Design review: an antibody Fv against UPF0235 protein E7028_03600

The starting design is an antibody Fv that sits on its target through the VH loops, with CDR-H3 making most of the contacts. The target is the Planctomycetia UPF0235 protein E7028_03600, possibly just one domain of it. All structures here are computer models, and the effects on binding are predicted from them, not measured.

Target: MALEKSGNGVILPVKGAPGSKKNEVRDATDGMLKVCCTQIPEKGKANKAILEVLAKSLGLKRSQISLLSGETDSRKKFLVENISVEELQRKIESALE

Starting design: VH: QVQLVQSGAEVKKPGSSVKVSCKASGGTVSKYTISWVRQAPGQGLEWMGWIKPSRDKINYAQKFQGRVIITADESSNTAYMELNSLKSEDTAVYYCAKLRVFLDILRGFSPLSALDIWGQGTMVTVSS VL: DIVLTQTPLSLPVSLGDQASISCRSSQSLVDSNGLTHLHWYLQKPGQSPKLLIYKASSRFSGVPDRFSGSGSGTDFTLKISRVEAEDLGVYFCSQNLNYTQFTFGAGTKLELK

Structure prediction before any mutation:
């Protein structure tokens, strides 16, 4: 199951793609949301850029989103606070349409 | 609520072209995937192609490749389908329809899609 | 080319009847993630098609629970437990296994006897 409830929020699995041509949310395959950013793969900077793309693309506040795991791995987990699984799922669906 | 409103009926001669418009209201056409589907009188549905303006992607059904041009104009919030070299068998109702994405969280967060919002249709009659 | 074959092409009913419509695909509609890319649409007289069932068995928003879809792989069924007047029209199955290309069945006309 790709979206797991955690406290008052949801764990969002992400495949990060730094050094891409565009900042965008692109696919939802293999249980992970593919998030592209133009920032080149540099420790910390890419993770912050991916978080910013998530916030903008999904219509979330930056303060709602924090990195839980995968700091140095392309496969990451973010916590999205104060949101239901259903609400987050609909935001992701809209971003992929 | 998103709605798709199409241009009015047209009568055309063989060999001419038709351009059907599909205007979005309550949404932004450049953020959607818009498909075009036609239905000849008393017949089934035939997919013609789609456009996703946000990714600069267009896909045409093989049958229509070379005769159909699908475009979108962000400033007018309108998608267009132009069909060239019309024949009598092109007589049909032409629909635009918006893609809806569904994520199946039981299947590892995997997407699928269907056409959730359709325009009212545009009758194009091709006769000599 | 994926071909969808619907049976019957015409289904006369009385109001209150059960109805069952079949759609058969020339190849499996299950993707590598196990998702089934088979959908059902209803086109009421004089109207555009409307999405009814997606993913073989999931009812779209606002669709009454008297509609149910079932099946897997290549054989699919749409059932209406008690036909109402508003259910009359043409039912189409549709596939888009490759996400980017759609095909439709020829349609099944649900009509009064």
């Amino acid at each position: 199951m790709a979206l797991e409830k955690s406290g008052n929020g949801v764990i969002l699995p992400v495949k990060g793609a730094p050094g891409s041509k565009k900042n965008e949310v692109r696919d939802a395959t293999d249980g992970m949301l593919k998030v592209c950013c133009t920032q080149i793969p540099e420790k910390g900077k890419a993770n912050k850029a991916i978080l910013e793309v998530l916030a903008k693309s999904l219509g979330l506040k930056r303060s709602q989103i924090s990195l839980l795991s995968g700091e140095t791995d392309s496969r990451k987990k973010f916590l999205v606070e104060n949101i239901s699984v259903e609400e987050l799922q609909r935001k992701i669906e809209s971003a992929l349409e | 609520q998103v709605q798709l409103v199409q241009s009015g009926a047209e009568v055309k001669k063989p060999g001419s072209s038709v351009k059907v418009s599909c205007k979005a209201s309550g949404g932004t056409v450049s953020k959607y995937t818009i498909s075009w589907v036609r239905q000849a009188p008393g017949q089934g549905l035939e997919w013609m192609g789609w456009i996703k303006p946000s990714r600069d992607k267009i896909n045409y059904a093989q049958k229509f490749q070379g005769r159909v041009i699908i475009t979108a104009d962000e400033s007018s919030n309108t998608a267009y389908m132009e069909l060239n070299s019309l024949k009598s068998e092109d007589t049909a109702v032409y629909y635009c329809a918006k893609l809806r994405v569904f994520l199946d969280i039981l299947r590892g967060f995997s997407p699928l899609s269907a056409l959730d919002i359709w325009g009212q249709g545009t009758m194009v009659t091709v006769s000599s | 080319d994926i071909v969808l074959t619907q049976t019957p092409l015409s289904l006369p009913v009385s109001l209150g009847d059960q109805a069952s419509i079949s759609c058969r695909s020339s190849q499996s509609l299950v993707d590598s993630n196990g998702l089934t890319h088979l959908h059902w649409y209803l086109q009421k007289p004089g109207q555009s098609p409307k999405l009814l069932i997606y993913k073989a068995s999931s009812r779209f928003s606002g669709v009454p629970d008297r509609f149910s879809g079932s099946g897997s792989g290549t054989d699919f069924t749409l059932k209406i437990s008690r036909v109402e007047a508003e259910d009359l029209g043409v039912y189409f199955c549709s596939q888009n296994l490759n996400y980017t290309q759609f095909t439709f069945g020829a349609g099944t006309k649900l009509e009064l006897k």

Numbering runs sequentially along each chain. Binder residues are labelled VH or VL, and all others belong to the target.

The target's last residue, Glu97, forms hydrogen bonds with VH Thr33, Lys52 and Val101 and salt bridges with VH Lys98 and Arg100. VH Val101 and Leu103 lie along the C-terminal helix, while VH Phe109 covers a largely nonpolar patch that includes Leu3, Ala28, Met32 and Leu33. In CDR-H2, VH Arg55 meets the strand at Val25 and Arg26. Each design is compared with the parent sequence, meaning the best one so far.

VH L103K presumably makes the binder far inferior to the parent sequence. The leucine packs against Gln89, Ile92 and Glu93 and forms backbone hydrogen bonds with Gln89 and Glu93. The lysine design has no reliable pose, but a charged side chain probably suits the greasy surface of Ile92 poorly.

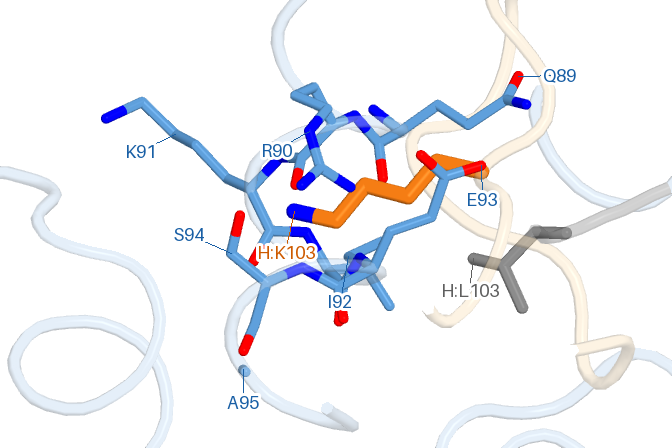
VH L103K laid onto the parent's pose near Gln89, Ile92 and Glu93, with the old side chain gray, the new one orange and target residues blue. These views use one predicted model apiece and draw its polar contacts as dashes; a bond that most other predictions lack is treated as absent in the text.

With VH S54W, the predicted hold on the target is far looser. The CDR-H2 serine makes a backbone hydrogen bond with Lys22, whereas the tryptophan design cannot be placed with confidence. The large ring may not fit this turn.

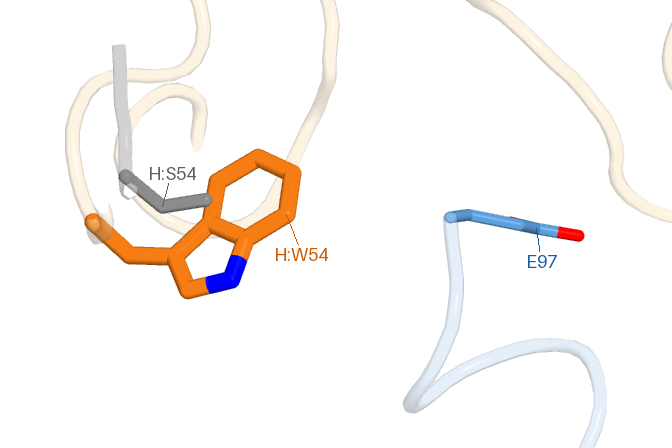
VH S54W, shown with target Glu97.

The computed binding call for VH L103H is a large loss. No dependable pose emerges to replace the leucine's helix contacts. A flat, polar ring seems a poor substitute for a branched hydrocarbon here.

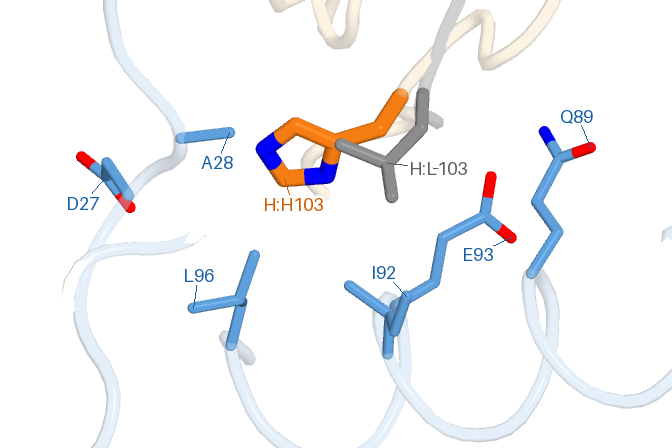
VH L103H, shown with target Gln89, Ile92, Glu93 and Leu96.

The next design combines VH K31R, VH L103F and VL N33L, and modelled binding drops sharply. In the parent, VH Lys31 only grazes Glu97, VL Asn33 has no consistent contact, and VH Leu103 sits on the helix. The new pose is uncertain, and this design alone cannot apportion the blame.

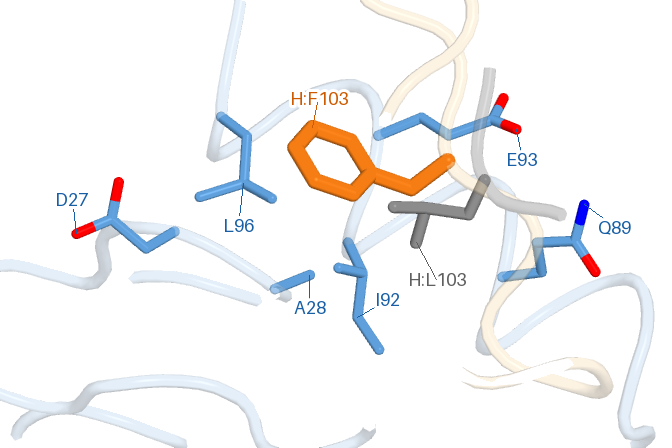
VH L103F from the combined design, shown with target Gln89, Ile92, Glu93 and Leu96.

VH L103F on its own is predicted to bind far worse than the parent sequence, again without a trustworthy pose. It could therefore account for the previous result. Since lysine, histidine and phenylalanine all fare badly, the site appears to need leucine's size and shape as well as its hydrophobicity.

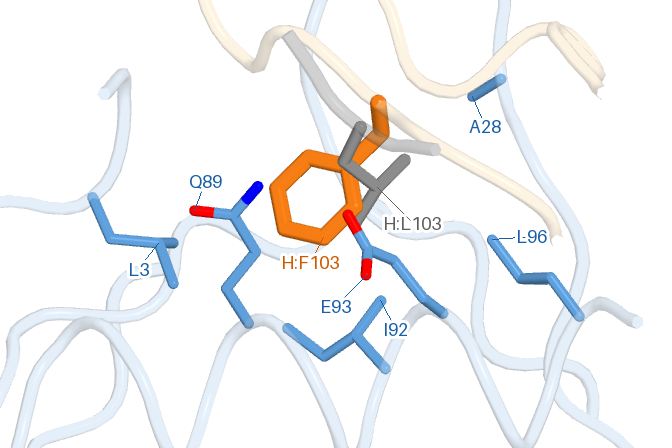
VH L103F alone, shown with target Leu3, Gln89, Ile92 and Glu93.

With VH P111L, the modelled hold is tighter. The CDR-H3 proline rests on Ala28; leucine keeps that contact and also reaches Leu96, while VH Ile105 gains packing on Leu3. Burying more nonpolar surface is the likely benefit. This design becomes the parent sequence.

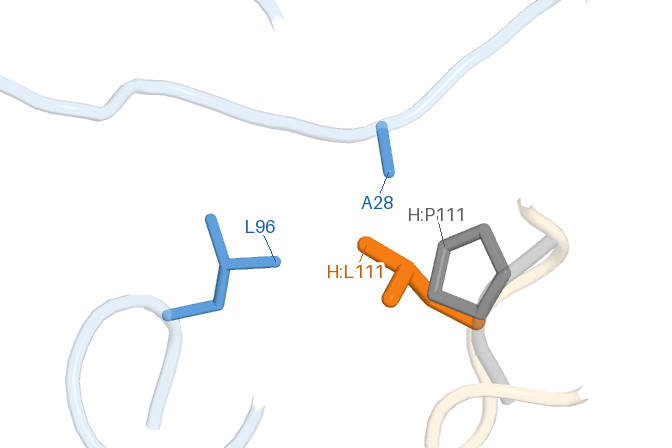
VH P111L, shown with target Ala28 and Leu96.

The predicted result for VH R55I is a loss. In this parent the arginine forms a salt bridge with Glu24, hydrogen-bonds to the backbone of Val25 and Arg26, and packs on Arg26. Isoleucine has no polar group to offer and merely brushes Lys22 and Glu24. A new bond from VH Lys52 to the Leu96 backbone evidently does not compensate.

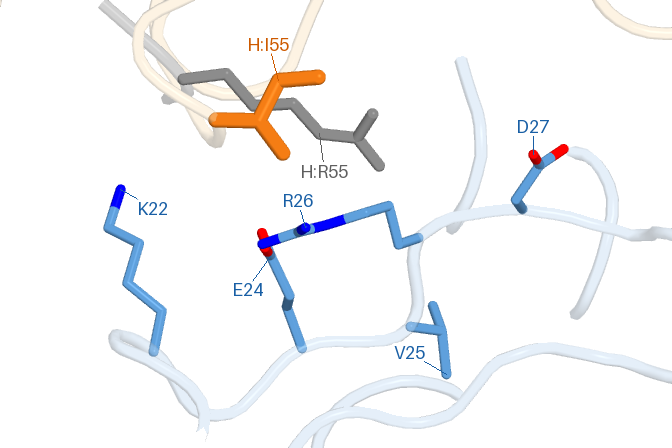
VH R55I, shown with target Lys22, Glu24, Val25 and Arg26.

VH Y32T, P53Q and F109I go in together, and computed binding rises. VH position 32 has only a glancing contact with Glu97 before and after, and VH position 53 has no stable contact. VH Phe109 covers Leu3, Ala28, Gly31, Met32 and Leu33, whereas the isoleucine packs on Pro13 and Met32 and forms a backbone-to-backbone hydrogen bond with Gly31. VH Lys52 gains packing on Glu97, but VH Arg55 loses its bonds to the Val25 and Arg26 backbone and sits near the positive charge of Arg26. The contacts give no clear explanation, and no single mutation can take the credit. All three enter the parent sequence.

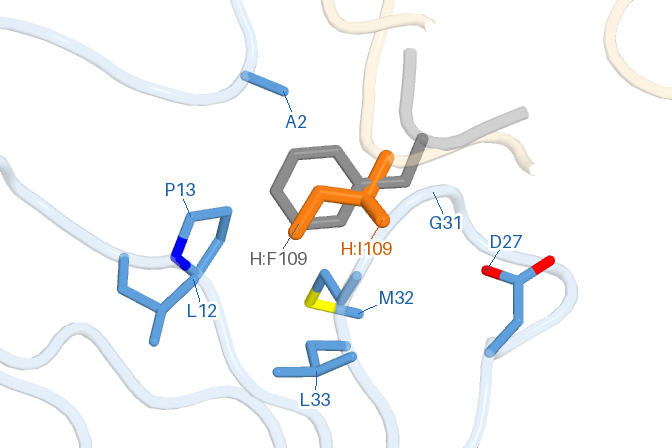
VH F109I, shown with target Pro13, Gly31, Met32 and Leu33.

On this new background, VH R55I presumably makes the binder inferior to the parent sequence. It removes the like-charge pairing with Arg26, but also the Glu24 salt bridge, the packing on Arg26 and a backbone hydrogen bond with Lys22. Isoleucine again just skims the strand, so the arginine seems worth its electrostatic cost.

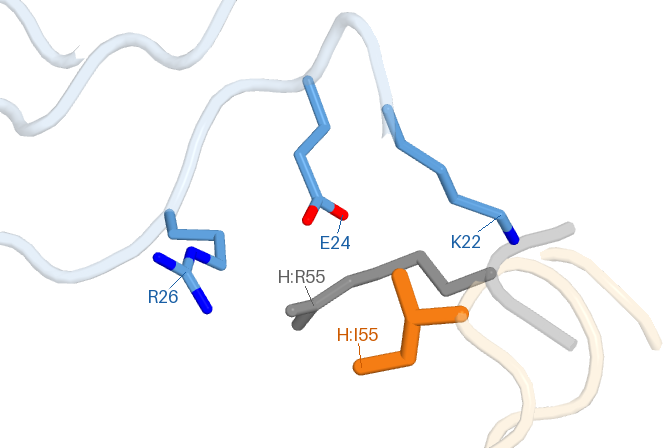
VH R55I on the updated parent, shown with target Lys22, Glu24 and Arg26.

With VH L99V, VH R100K and VL N33K, the predicted hold is much looser. VH Arg100 bridges both Glu93 and Glu97, but lysine reaches only Glu97. VH position 99 remains marginal to the interface, and the new VL lysine lightly touches Ala28, Thr29 and Gly31. Elsewhere, VH Arg55 and Ile109 gain hydrogen bonds and VH Lys52 loses its packing on Glu97. The missing salt bridge is a plausible cause, though it is not isolated.

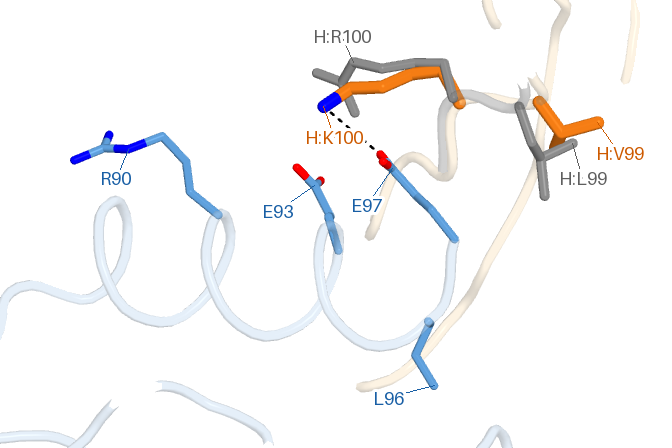
VH R100K and L99V, shown with target Glu93, Leu96 and Glu97.

The modelled binding call for VH R55H is a loss. Histidine packs on Glu24 and hydrogen-bonds to it, but gives up the salt bridge and the contacts with Lys22 and Arg26. Taken with the isoleucine results, this suggests that polarity alone is not enough and that arginine's charge and reach matter.

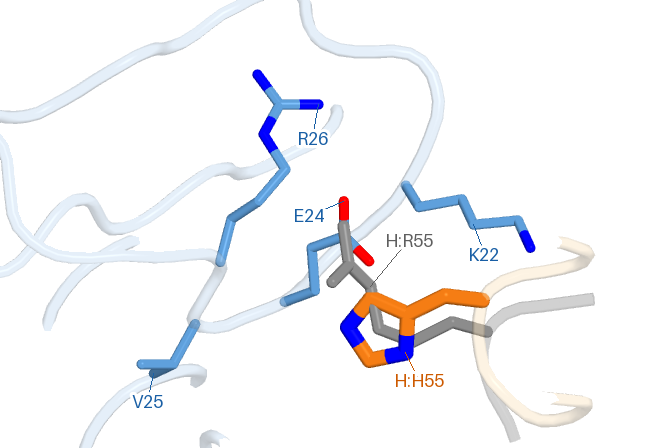
VH R55H, shown with target Lys22, Glu24, Val25 and Arg26.

Predicted binding drops with VH K52Y. Both side chains pack on Glu97, and VH Thr32 and Arg55 even gain hydrogen bonds to the target backbone, so the contacts do not explain the result. One possibility is that the acidic chain end prefers a positive neighbor.

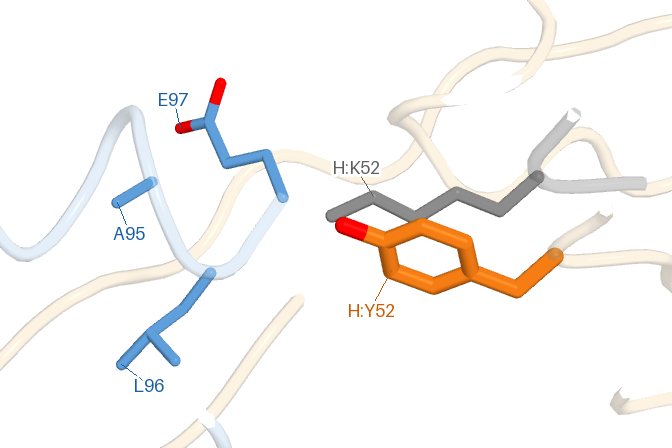
VH K52Y, shown with target Ala95, Leu96 and Glu97.

VH R100Y is expected to leave the binder far inferior to the parent sequence. Tyrosine trades the salt bridges with Glu93 and Glu97 for a hydrogen bond to Arg90, and new Glu97 contacts from VH Lys52 and Leu99 do not make up for it. This single mutation supports the idea that engaging both glutamates is central to the interface.

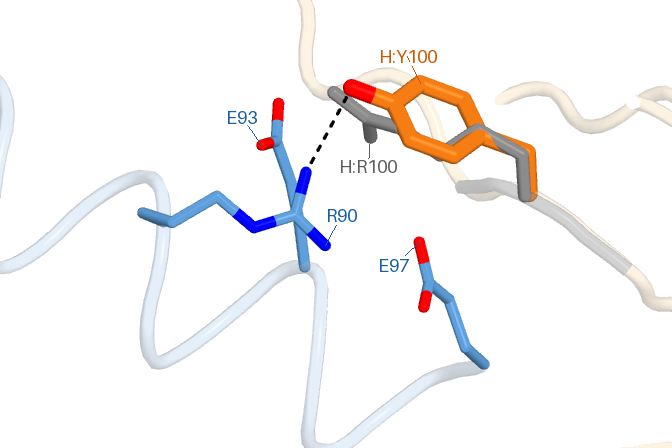
VH R100Y, shown with target Arg90, Glu93 and Glu97.

With VH G108Q, the computed hold is looser. The CDR-H3 glycine scarcely meets Ala2 and Gly31, while glutamine packs on Met1 and Gly31, and VH Ile109 gains a backbone bond with Met1. The added contacts cannot explain a loss; the loop may depend on glycine's backbone freedom.

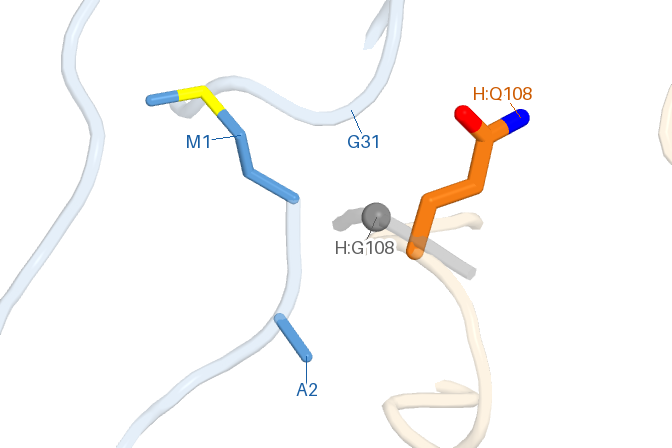
VH G108Q, shown with target Met1, Ala2 and Gly31.

The predicted call for VL Y99W is a loss. The CDR-L3 tyrosine has no lasting target contact, and tryptophan only just reaches Leu96. VH Lys52, Arg55 and Gly108 pick up contacts, leaving the cause unclear, though the larger ring could disturb neighboring loops.

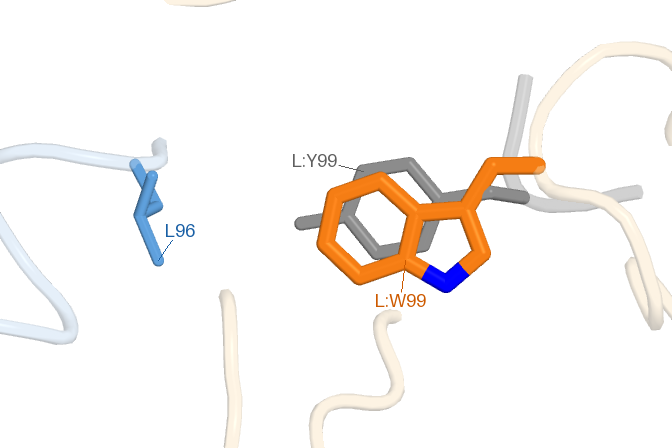
VL Y99W, shown with target Leu96.

Modelled binding rises with VH L106I. The CDR-H3 leucine grazes Met1, and isoleucine grazes Met1 and Ala2, too small a difference to explain the gain. Branching closer to the backbone may help settle the loop. This design becomes the parent sequence.

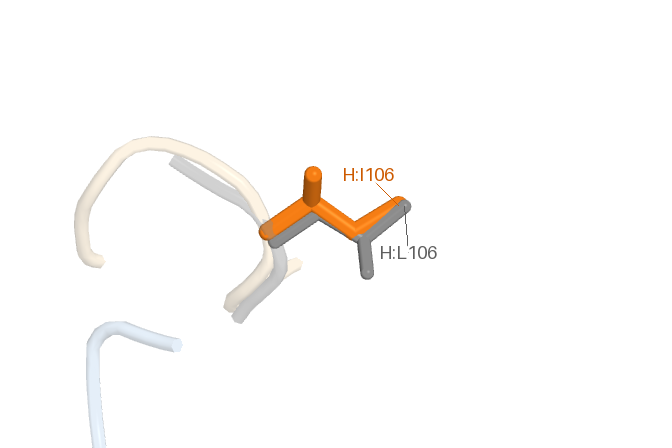
VH L106I, with no target residue close enough to be drawn.

The best design overall carries VH Y32T, P53Q, L106I, F109I and P111L, with VL unchanged. It has a confidently modelled interface and is predicted to bind far better than the starting design.

Best design: VH: QVQLVQSGAEVKKPGSSVKVSCKASGGTVSKTTISWVRQAPGQGLEWMGWIKQSRDKINYAQKFQGRVIITADESSNTAYMELNSLKSEDTAVYYCAKLRVFLDIIRGISLLSALDIWGQGTMVTVSS VL: DIVLTQTPLSLPVSLGDQASISCRSSQSLVDSNGLTHLHWYLQKPGQSPKLLIYKASSRFSGVPDRFSGSGSGTDFTLKISRVEAEDLGVYFCSQNLNYTQFTFGAGTKLELK

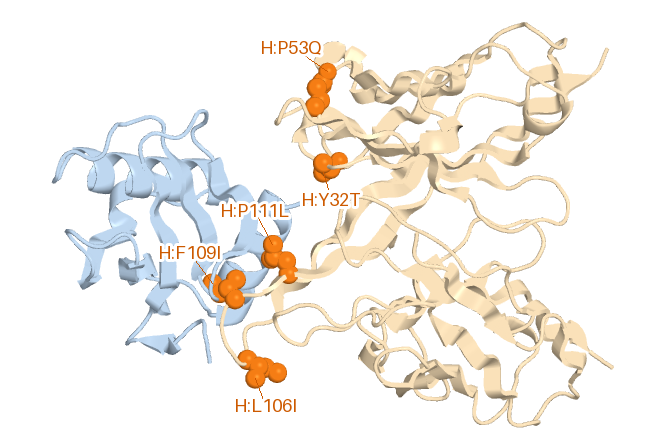
The final complex, with the target pale blue, the binder pale orange and side chains that differ from the start as orange spheres.

The predictions favor a binder that meets the target's acidic C-terminal end with positive charge. Arginine at VH 100 spans Glu93 and Glu97, supported at Glu97 by VH Lys98, VH Lys52 and hydrogen bonds from VH Thr33. They also favor arginine at VH 55, which in the best design pairs with Glu24 and again bonds to the Val25 and Arg26 backbone, while VH Asp56 pairs with Lys22.

Along the helix and the neighboring nonpolar patch, the models prefer aliphatic side chains: leucine at VH 103 against Ile92, and leucine at VH 111 across Ala28 and Leu96. The best design also has VH Val101 on the helix, VH Ile105 on Met1 and Leu3, and VH Ile109 on Pro13 and Met32, although the last was adopted only as part of a group. Isoleucine is preferred to leucine at VH 106.

The predictions argue against lysine or rings at VH 103, against removing the positive charge at VH 52, 55 or 100, and against adding bulk at VH Ser54, VH Gly108 or VL Tyr99, even when it brings new contacts.